# Mutating a nanobody against a nucleotidyltransferase domain

The target is a nucleotidyltransferase domain-containing protein from Eubacteriales: MKETGIKPIVLNEIVDFAVKYGLEMVILFGSRAKGSYQRASDIDLAVEGGDIDKFAVAMEEETSTLLKFDVLK

The starting binder is a nanobody: QVKLQESGGGLVQPGGSLRLSCASSVPISSFYAMGWYRQAPGKQRELVAGISNRGITHYADSVKGRFTISRDDAKNTVFLQMNSLTTEDTAVYYCNAKSLEGLVLITYWGQGTQVTVSS

This is the structural model for those sequences.
């Protein structure tokens, strides 16, 4: 796994919700993708397919992190 | 190159059962998740069932209690047991697998297998 500062449990939650809501692609971008993040930096995800609105809600409400997700279509 | 091949589709009467198989050209332990989707004519493709590499399963509400997803890592195969079928289950069923490749969680798709529930 690249050095993104995202804990493995959070990565697994992203995958589990991507499955649940039928997403076809999830791309990490922004500072965490570039390696220039700070500890509190947002988790920026570009997504495609499925029920993106429910996925975005799950990222904010049902994950093990207090970090903010930016979910873009 | 990842290839997924579905099998087990066909024609079945309402109330019947089918078992779909999805064979992978690579070890399925390398995927973060695998799943089954379906697409009926004129409708968008929808999730049927998914299973993660940690064994966590998800089901569409319309199939809960009737369908069971499972995986056999030794056979590089994911299965969908479909019981109590109705005409509403008629669709092309697609296997997929989610792989983390760099910073991208990408989905590989099979070619699909037709399931037809009709008297």
């Amino acid at each position: 796994m690249k050095e993104t500062g995202i804990k493995p449990i959070v990565l697994n939650e992203i995958v589990d919700f991507a499955v649940k809501y039928g997403l076809e692609m999830v791309i990490l971008f922004g500072s965490r993708a570039k390696g220039s993040y700070q500890r509190a930096s947002d988790i920026d995800l570009a997504v495609e397919g499925g029920d993106i609105d429910k996925f975005a809600v799950a990222m904010e409400e049902e994950t093990s992190t207090l970090l903010k997700f930016d979910v873009l279509k | 190159q990842v290839k997924l091949q579905e099998s087990g589709g066909g024609l079945v009467q309402p109330g019947g059962s089918l078992r779909l198989s999805c064979a992978s050209s690579v070890p399925i332990s390398s995927f973060y998740a695998m799943g089954w989707y379906r697409q009926a004519p004129g409708k968008q493709r929808e999730l049927v069932a998914g299973i993660s590499n940690r064994g966590i399963t998800h089901y569409a509400d319309s199939v809960k209690g009737r369908f069971t997803i499972s995986r056999d890592d030794a056979k590089n195969t994911v299965f969908l047991q479909m019981n109590s079928l109705t005409t509403e289950d008629t669709a092309v069923y697609y296997c997929n697998a989610k792989s983390l490749e760099g910073l991208v969680l990408i989905t590989y798709w099979g070619q699909g297998t037709q399931v037809t529930v009709s008297s």

The site spans a target helix (Leu11 to Lys20), a strand (Glu24 to Leu28) and neighboring residues. The binder's CDR3 pairs with the strand through backbone hydrogen bonds, while CDR1, CDR2 and part of the framework meet the helix.

Numbering is sequential along each chain, not by an antibody scheme. All structures and outcomes are computed predictions, untested by experiment. Each mutant is compared with the parent sequence, the best design so far.

## 1. Ile106→Leu

Problem: Is predicted binding stronger or weaker with Ile106→Leu in CDR3?

Solution: About equal, so the parent sequence stays. Isoleucine grazes target Glu24, whereas leucine rests against target Met25. These similarly sized hydrophobic side chains appear interchangeable here.

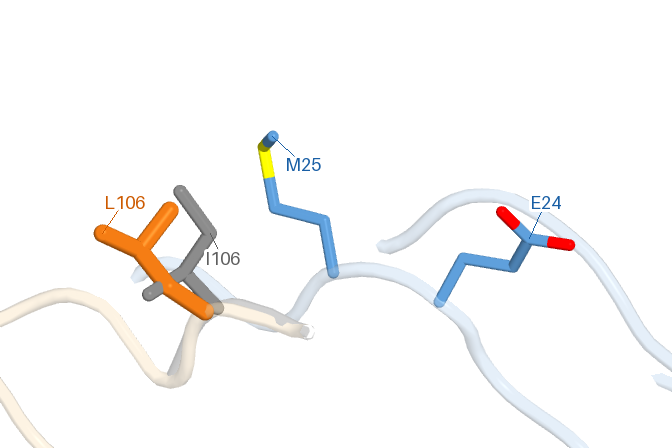
Ile106→Leu beside target Glu24 and Met25, with the old side chain gray, the new one orange and target residues blue. Here and below, any dashes link polar atoms that lie close in one sampled model; the text follows the consensus of the predictions, so the two can differ.

## 2. Lys98→Leu

Problem: Does Lys98→Leu in CDR3 do anything to predicted binding?

Solution: Yes, it weakens it. Lysine lies against target Val19 and hydrogen-bonds to the backbone of target Leu23. Leucine's side chain cannot form that bond, a plausible cause, although the mutant cannot be placed reliably.

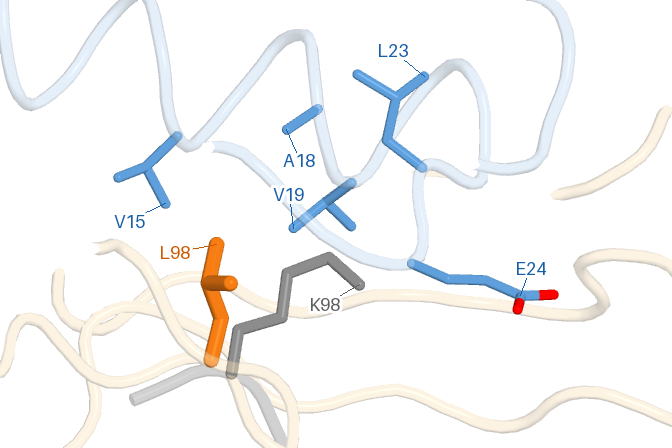
Lys98→Leu with target Val15, Ala18, Val19, Leu23 and Glu24.

## 3. Ala33→Leu

Problem: Does Ala33→Leu in CDR1 make a better or worse predicted binder?

Solution: A much worse one. The binder's alanine only brushes target Val15 and Val19. The mutant's placement is uncertain, but leucine may be too bulky for the space beside the helix.

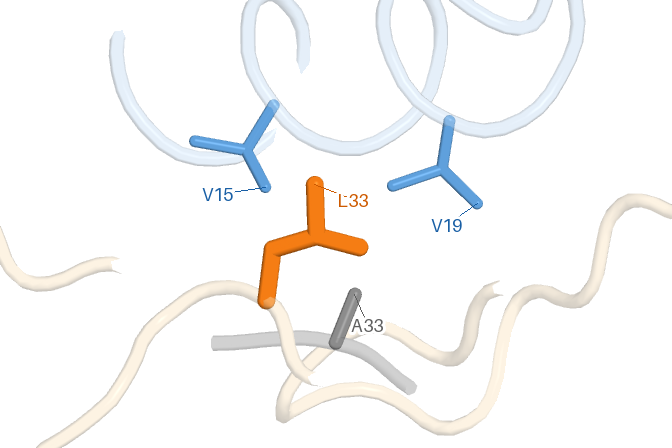
Ala33→Leu with target Val15 and Val19.

## 4. Gly50→Ser + Thr107→Asp

Problem: Is Gly50→Ser + Thr107→Asp predicted to help or hinder binding?

Solution: It hinders. Gly50 in CDR2 skims target Val19, and Thr107 in CDR3 hydrogen-bonds to the backbone of target Glu24. The mutant has no dependable modelled arrangement. Serine might crowd Val19, or aspartate might repel Glu24, but neither mutation is isolated.

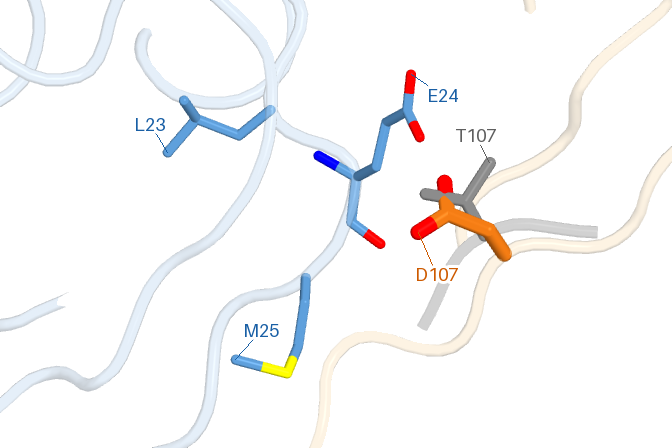
Thr107→Asp with target Leu23, Glu24 and Met25.

## 5. Tyr32→Arg

Problem: Is predicted binding worse or better with Tyr32→Arg in CDR1?

Solution: Far better, and this mutant becomes the parent sequence. Both side chains lean on target Val15. Elsewhere, binder Tyr37 gains a hydrogen bond to the target's Val19 backbone and binder Arg54 gains one to target Asn12, while binder His58 loses its packing with target Val19 and Lys20. A flexible, polar side chain may let the binder settle more favorably against the helix.

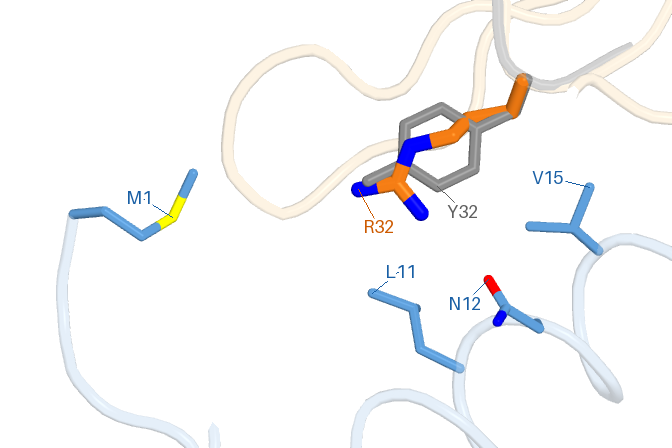
Tyr32→Arg with target Met1, Leu11, Asn12 and Val15.

## 6. Ser52→Thr

Problem: Which describes predicted binding with Ser52→Thr in CDR2, stronger or weaker?

Solution: Neither, so it is not kept. Threonine's extra methyl turns a glancing contact with target Asp16 into packing. Other changes may cancel out: binder His58 gains a hydrogen bond to the Asp16 backbone, for example, while binder Arg54 loses its bond to target Asn12.

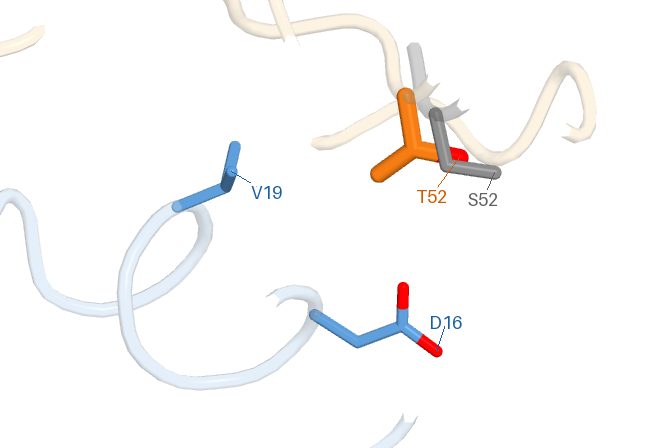
Ser52→Thr with target Asp16 and Val19.

## 7. Gly102→Phe

Problem: Does Gly102→Phe in CDR3 affect predicted binding at all?

Solution: Yes, it weakens it. Glycine just reaches target Met1, while phenylalanine finds no lasting partner. Binder His58 regains contact with target Lys20, but the loop may need glycine's backbone freedom.

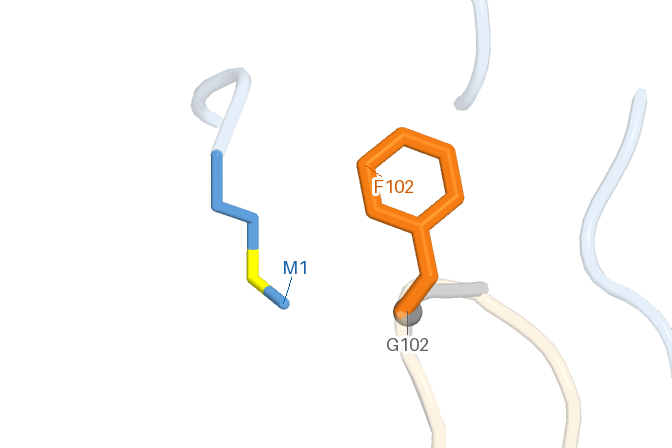
Gly102→Phe with target Met1.

## 8. Arg32→Glu + Val104→Thr

Problem: Is the Arg32→Glu + Val104→Thr mutant expected to be a better or worse binder?

Solution: A better one, and both mutations enter the parent sequence. Position 32 still meets target Val15 despite the charge reversal. In CDR3, threonine resembles valine in shape and keeps its contacts with target Met25 and Ile27. These unchanged contacts do not explain the gain, and neither mutation can be credited alone.

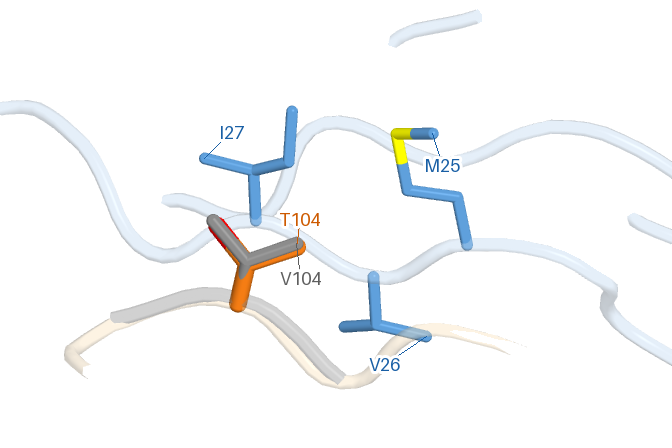
Val104→Thr with target Met25, Val26 and Ile27.

## 9. Leu100→Met

Problem: What is the predicted verdict on Leu100→Met in CDR3, help or hindrance?

Solution: Neither, and leucine stays. Both side chains touch target Met1, probably supplying similar hydrophobic surface.

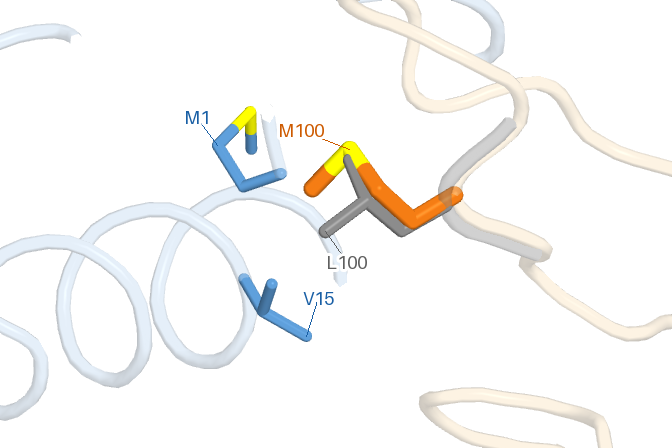
Leu100→Met with target Met1 and Val15.

## 10. Glu32→Leu

Problem: Is modelled binding worse or better with Glu32→Leu?

Solution: Worse. Contact with target Val15 persists, and binder Trp109 even gains a hydrogen bond to target Glu24, so the contacts do not explain the loss. Position 32 may prefer a polar tip that can face water.

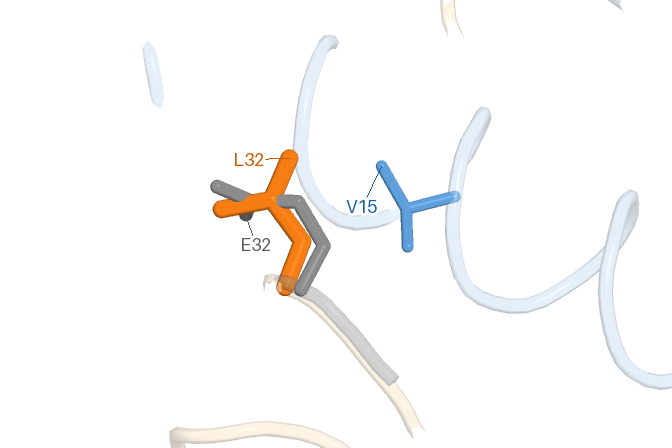
Glu32→Leu with target Val15.

## 11. Leu100→Phe

Problem: Is the Leu100→Phe mutant's predicted binding stronger or weaker?

Solution: About equal, so leucine again stays. The ring keeps the contact with target Met1 and also reaches target Val15. Added contact need not bring a gain.

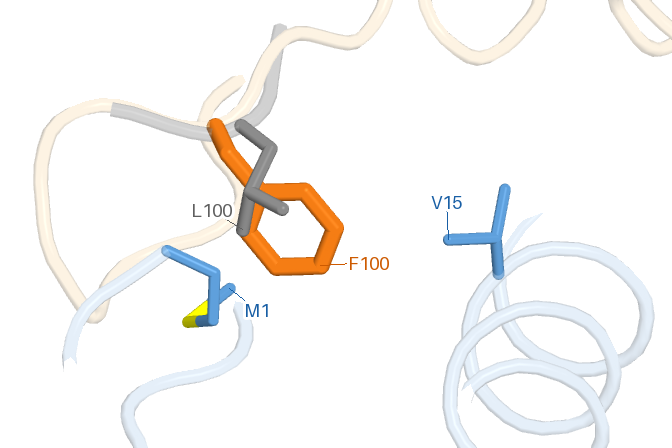
Leu100→Phe with target Met1 and Val15.

## 12. Ile56→Leu

Problem: Does Ile56→Leu in CDR2 change predicted binding?

Solution: Not really, and it is set aside. Both isomers sit at the fringe of target Asp16. The hydrogen bond from binder Trp109 to target Glu24 appears again, without evident benefit.

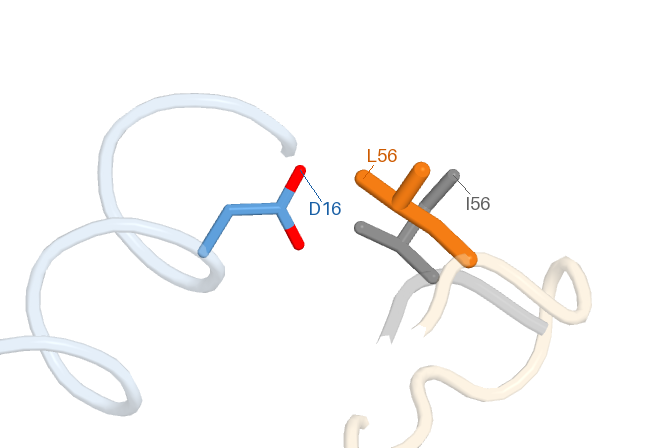
Ile56→Leu with target Asp16.

## 13. Ile56→Phe + Leu103→Ile

Problem: Does Ile56→Phe + Leu103→Ile give a better or worse predicted binder?

Solution: A far worse one. Phenylalanine presses against target Asp16, putting a nonpolar ring beside a charge. In CDR3, Ile103 keeps leucine's packing and backbone bond with target Leu28 but loses target Lys2 and Ala33. Either change could contribute.

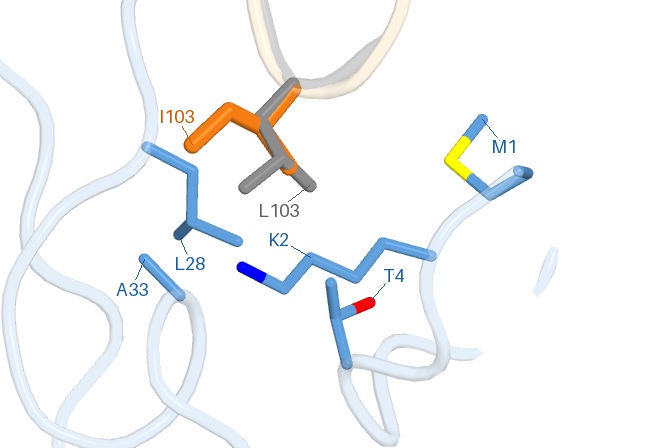
Leu103→Ile from the double mutant, with target Met1, Lys2, Thr4, Leu28 and Ala33.

## 14. Leu103→Ile

Problem: Is Leu103→Ile alone a predicted help or hindrance?

Solution: A hindrance. Isoleucine retains target Lys2 and Leu28 but again misses target Ala33, perhaps because it branches closer to the backbone. The loss is smaller than in the double mutant, suggesting that Phe56 adds its own cost there.

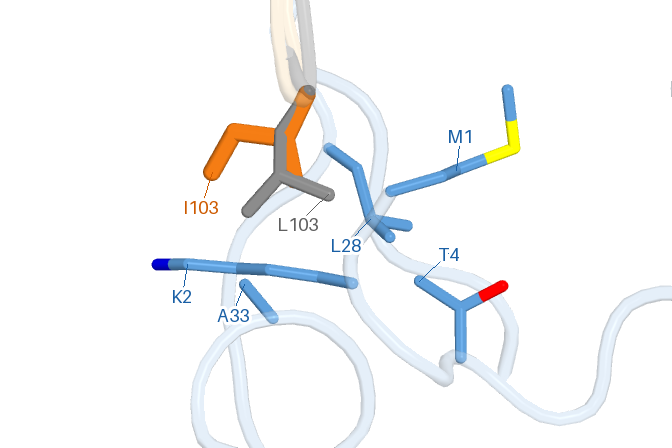
Leu103→Ile with target Met1, Lys2, Thr4, Leu28 and Ala33.

## 15. Thr107→Ser

Problem: Is computed binding worse or better with Thr107→Ser?

Solution: Better, making this the parent sequence. Serine keeps threonine's contacts with target Glu24 and adds a hydrogen bond to the target's Leu23 backbone. Dropping the methyl may let the hydroxyl orient more freely. Binder His58 also gains packing with target Asp16, and binder Trp109 bonds to Glu24.

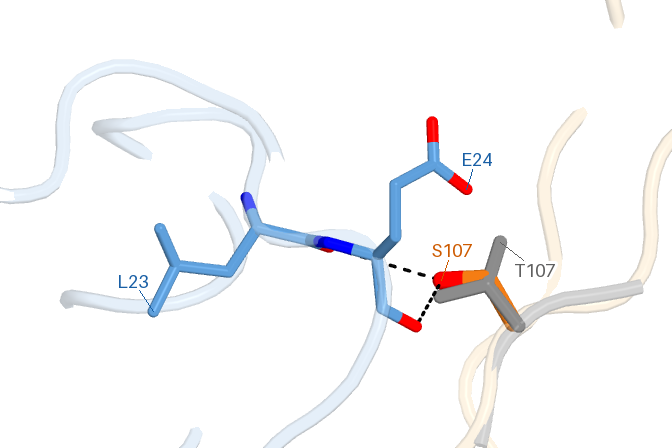
Thr107→Ser with target Leu23 and Glu24.

## 16. Glu32→Gln

Problem: Is predicted binding stronger or weaker with Glu32→Gln?

Solution: Neither, so glutamate stays. Glutamine still lies against target Val15, though binder His58 loses contact with target Val19. Polarity seems to matter more than charge here.

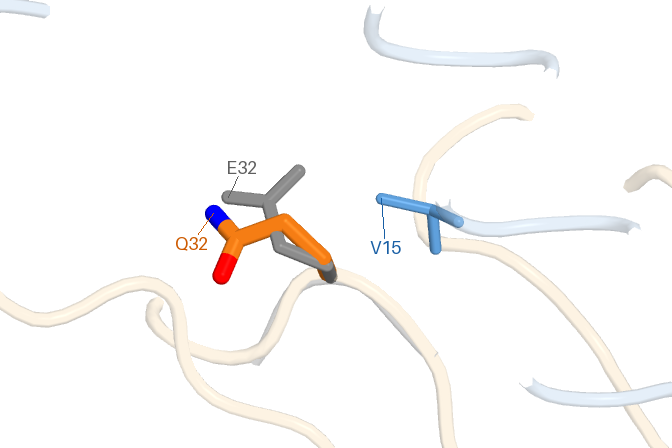
Glu32→Gln with target Val15.

## The best design

Mutant 15 carries Tyr32→Glu + Val104→Thr + Thr107→Ser. It is predicted to bind far better than the starting nanobody, with a confidently modelled interface.

Its sequence is: QVKLQESGGGLVQPGGSLRLSCASSVPISSFEAMGWYRQAPGKQRELVAGISNRGITHYADSVKGRFTISRDDAKNTVFLQMNSLTTEDTAVYYCNAKSLEGLTLISYWGQGTQVTVSS

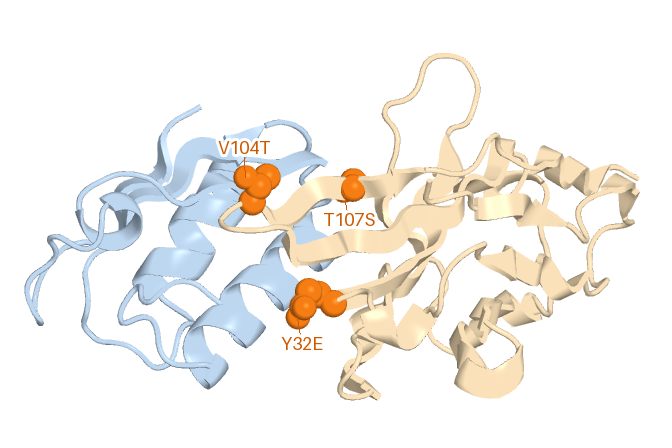
The final complex, with the target pale blue, the binder pale orange and side chains that differ from the start as orange spheres.

## What the target wants

Along the target strand, the predictions favor a CDR3 paired backbone to backbone through binder Leu103, Leu105 and Ser107. Position 103 prefers leucine, which reaches target Ala33, and 107 suits a small hydroxyl near target Leu23 and Glu24. Binder Thr104 covers target Met25 and Ile27, and Trp109 meets Glu24.

At the helix, they favor a flexible, polar binder residue 32 against target Val15, and Lys98 spanning target Val19 and the Leu23 backbone. Binder Arg54 engages target Asn12 and forms a salt bridge with Asp16, with binder Tyr37, Leu47 and His58 completing this face. Binder positions 100 and 106 tolerate the hydrophobic swaps tried.

The predictions argue against bulk at binder positions 33, 102 and probably 56, tyrosine or leucine at 32, leucine at 98, isoleucine at 103, and Ser50 combined with Asp107.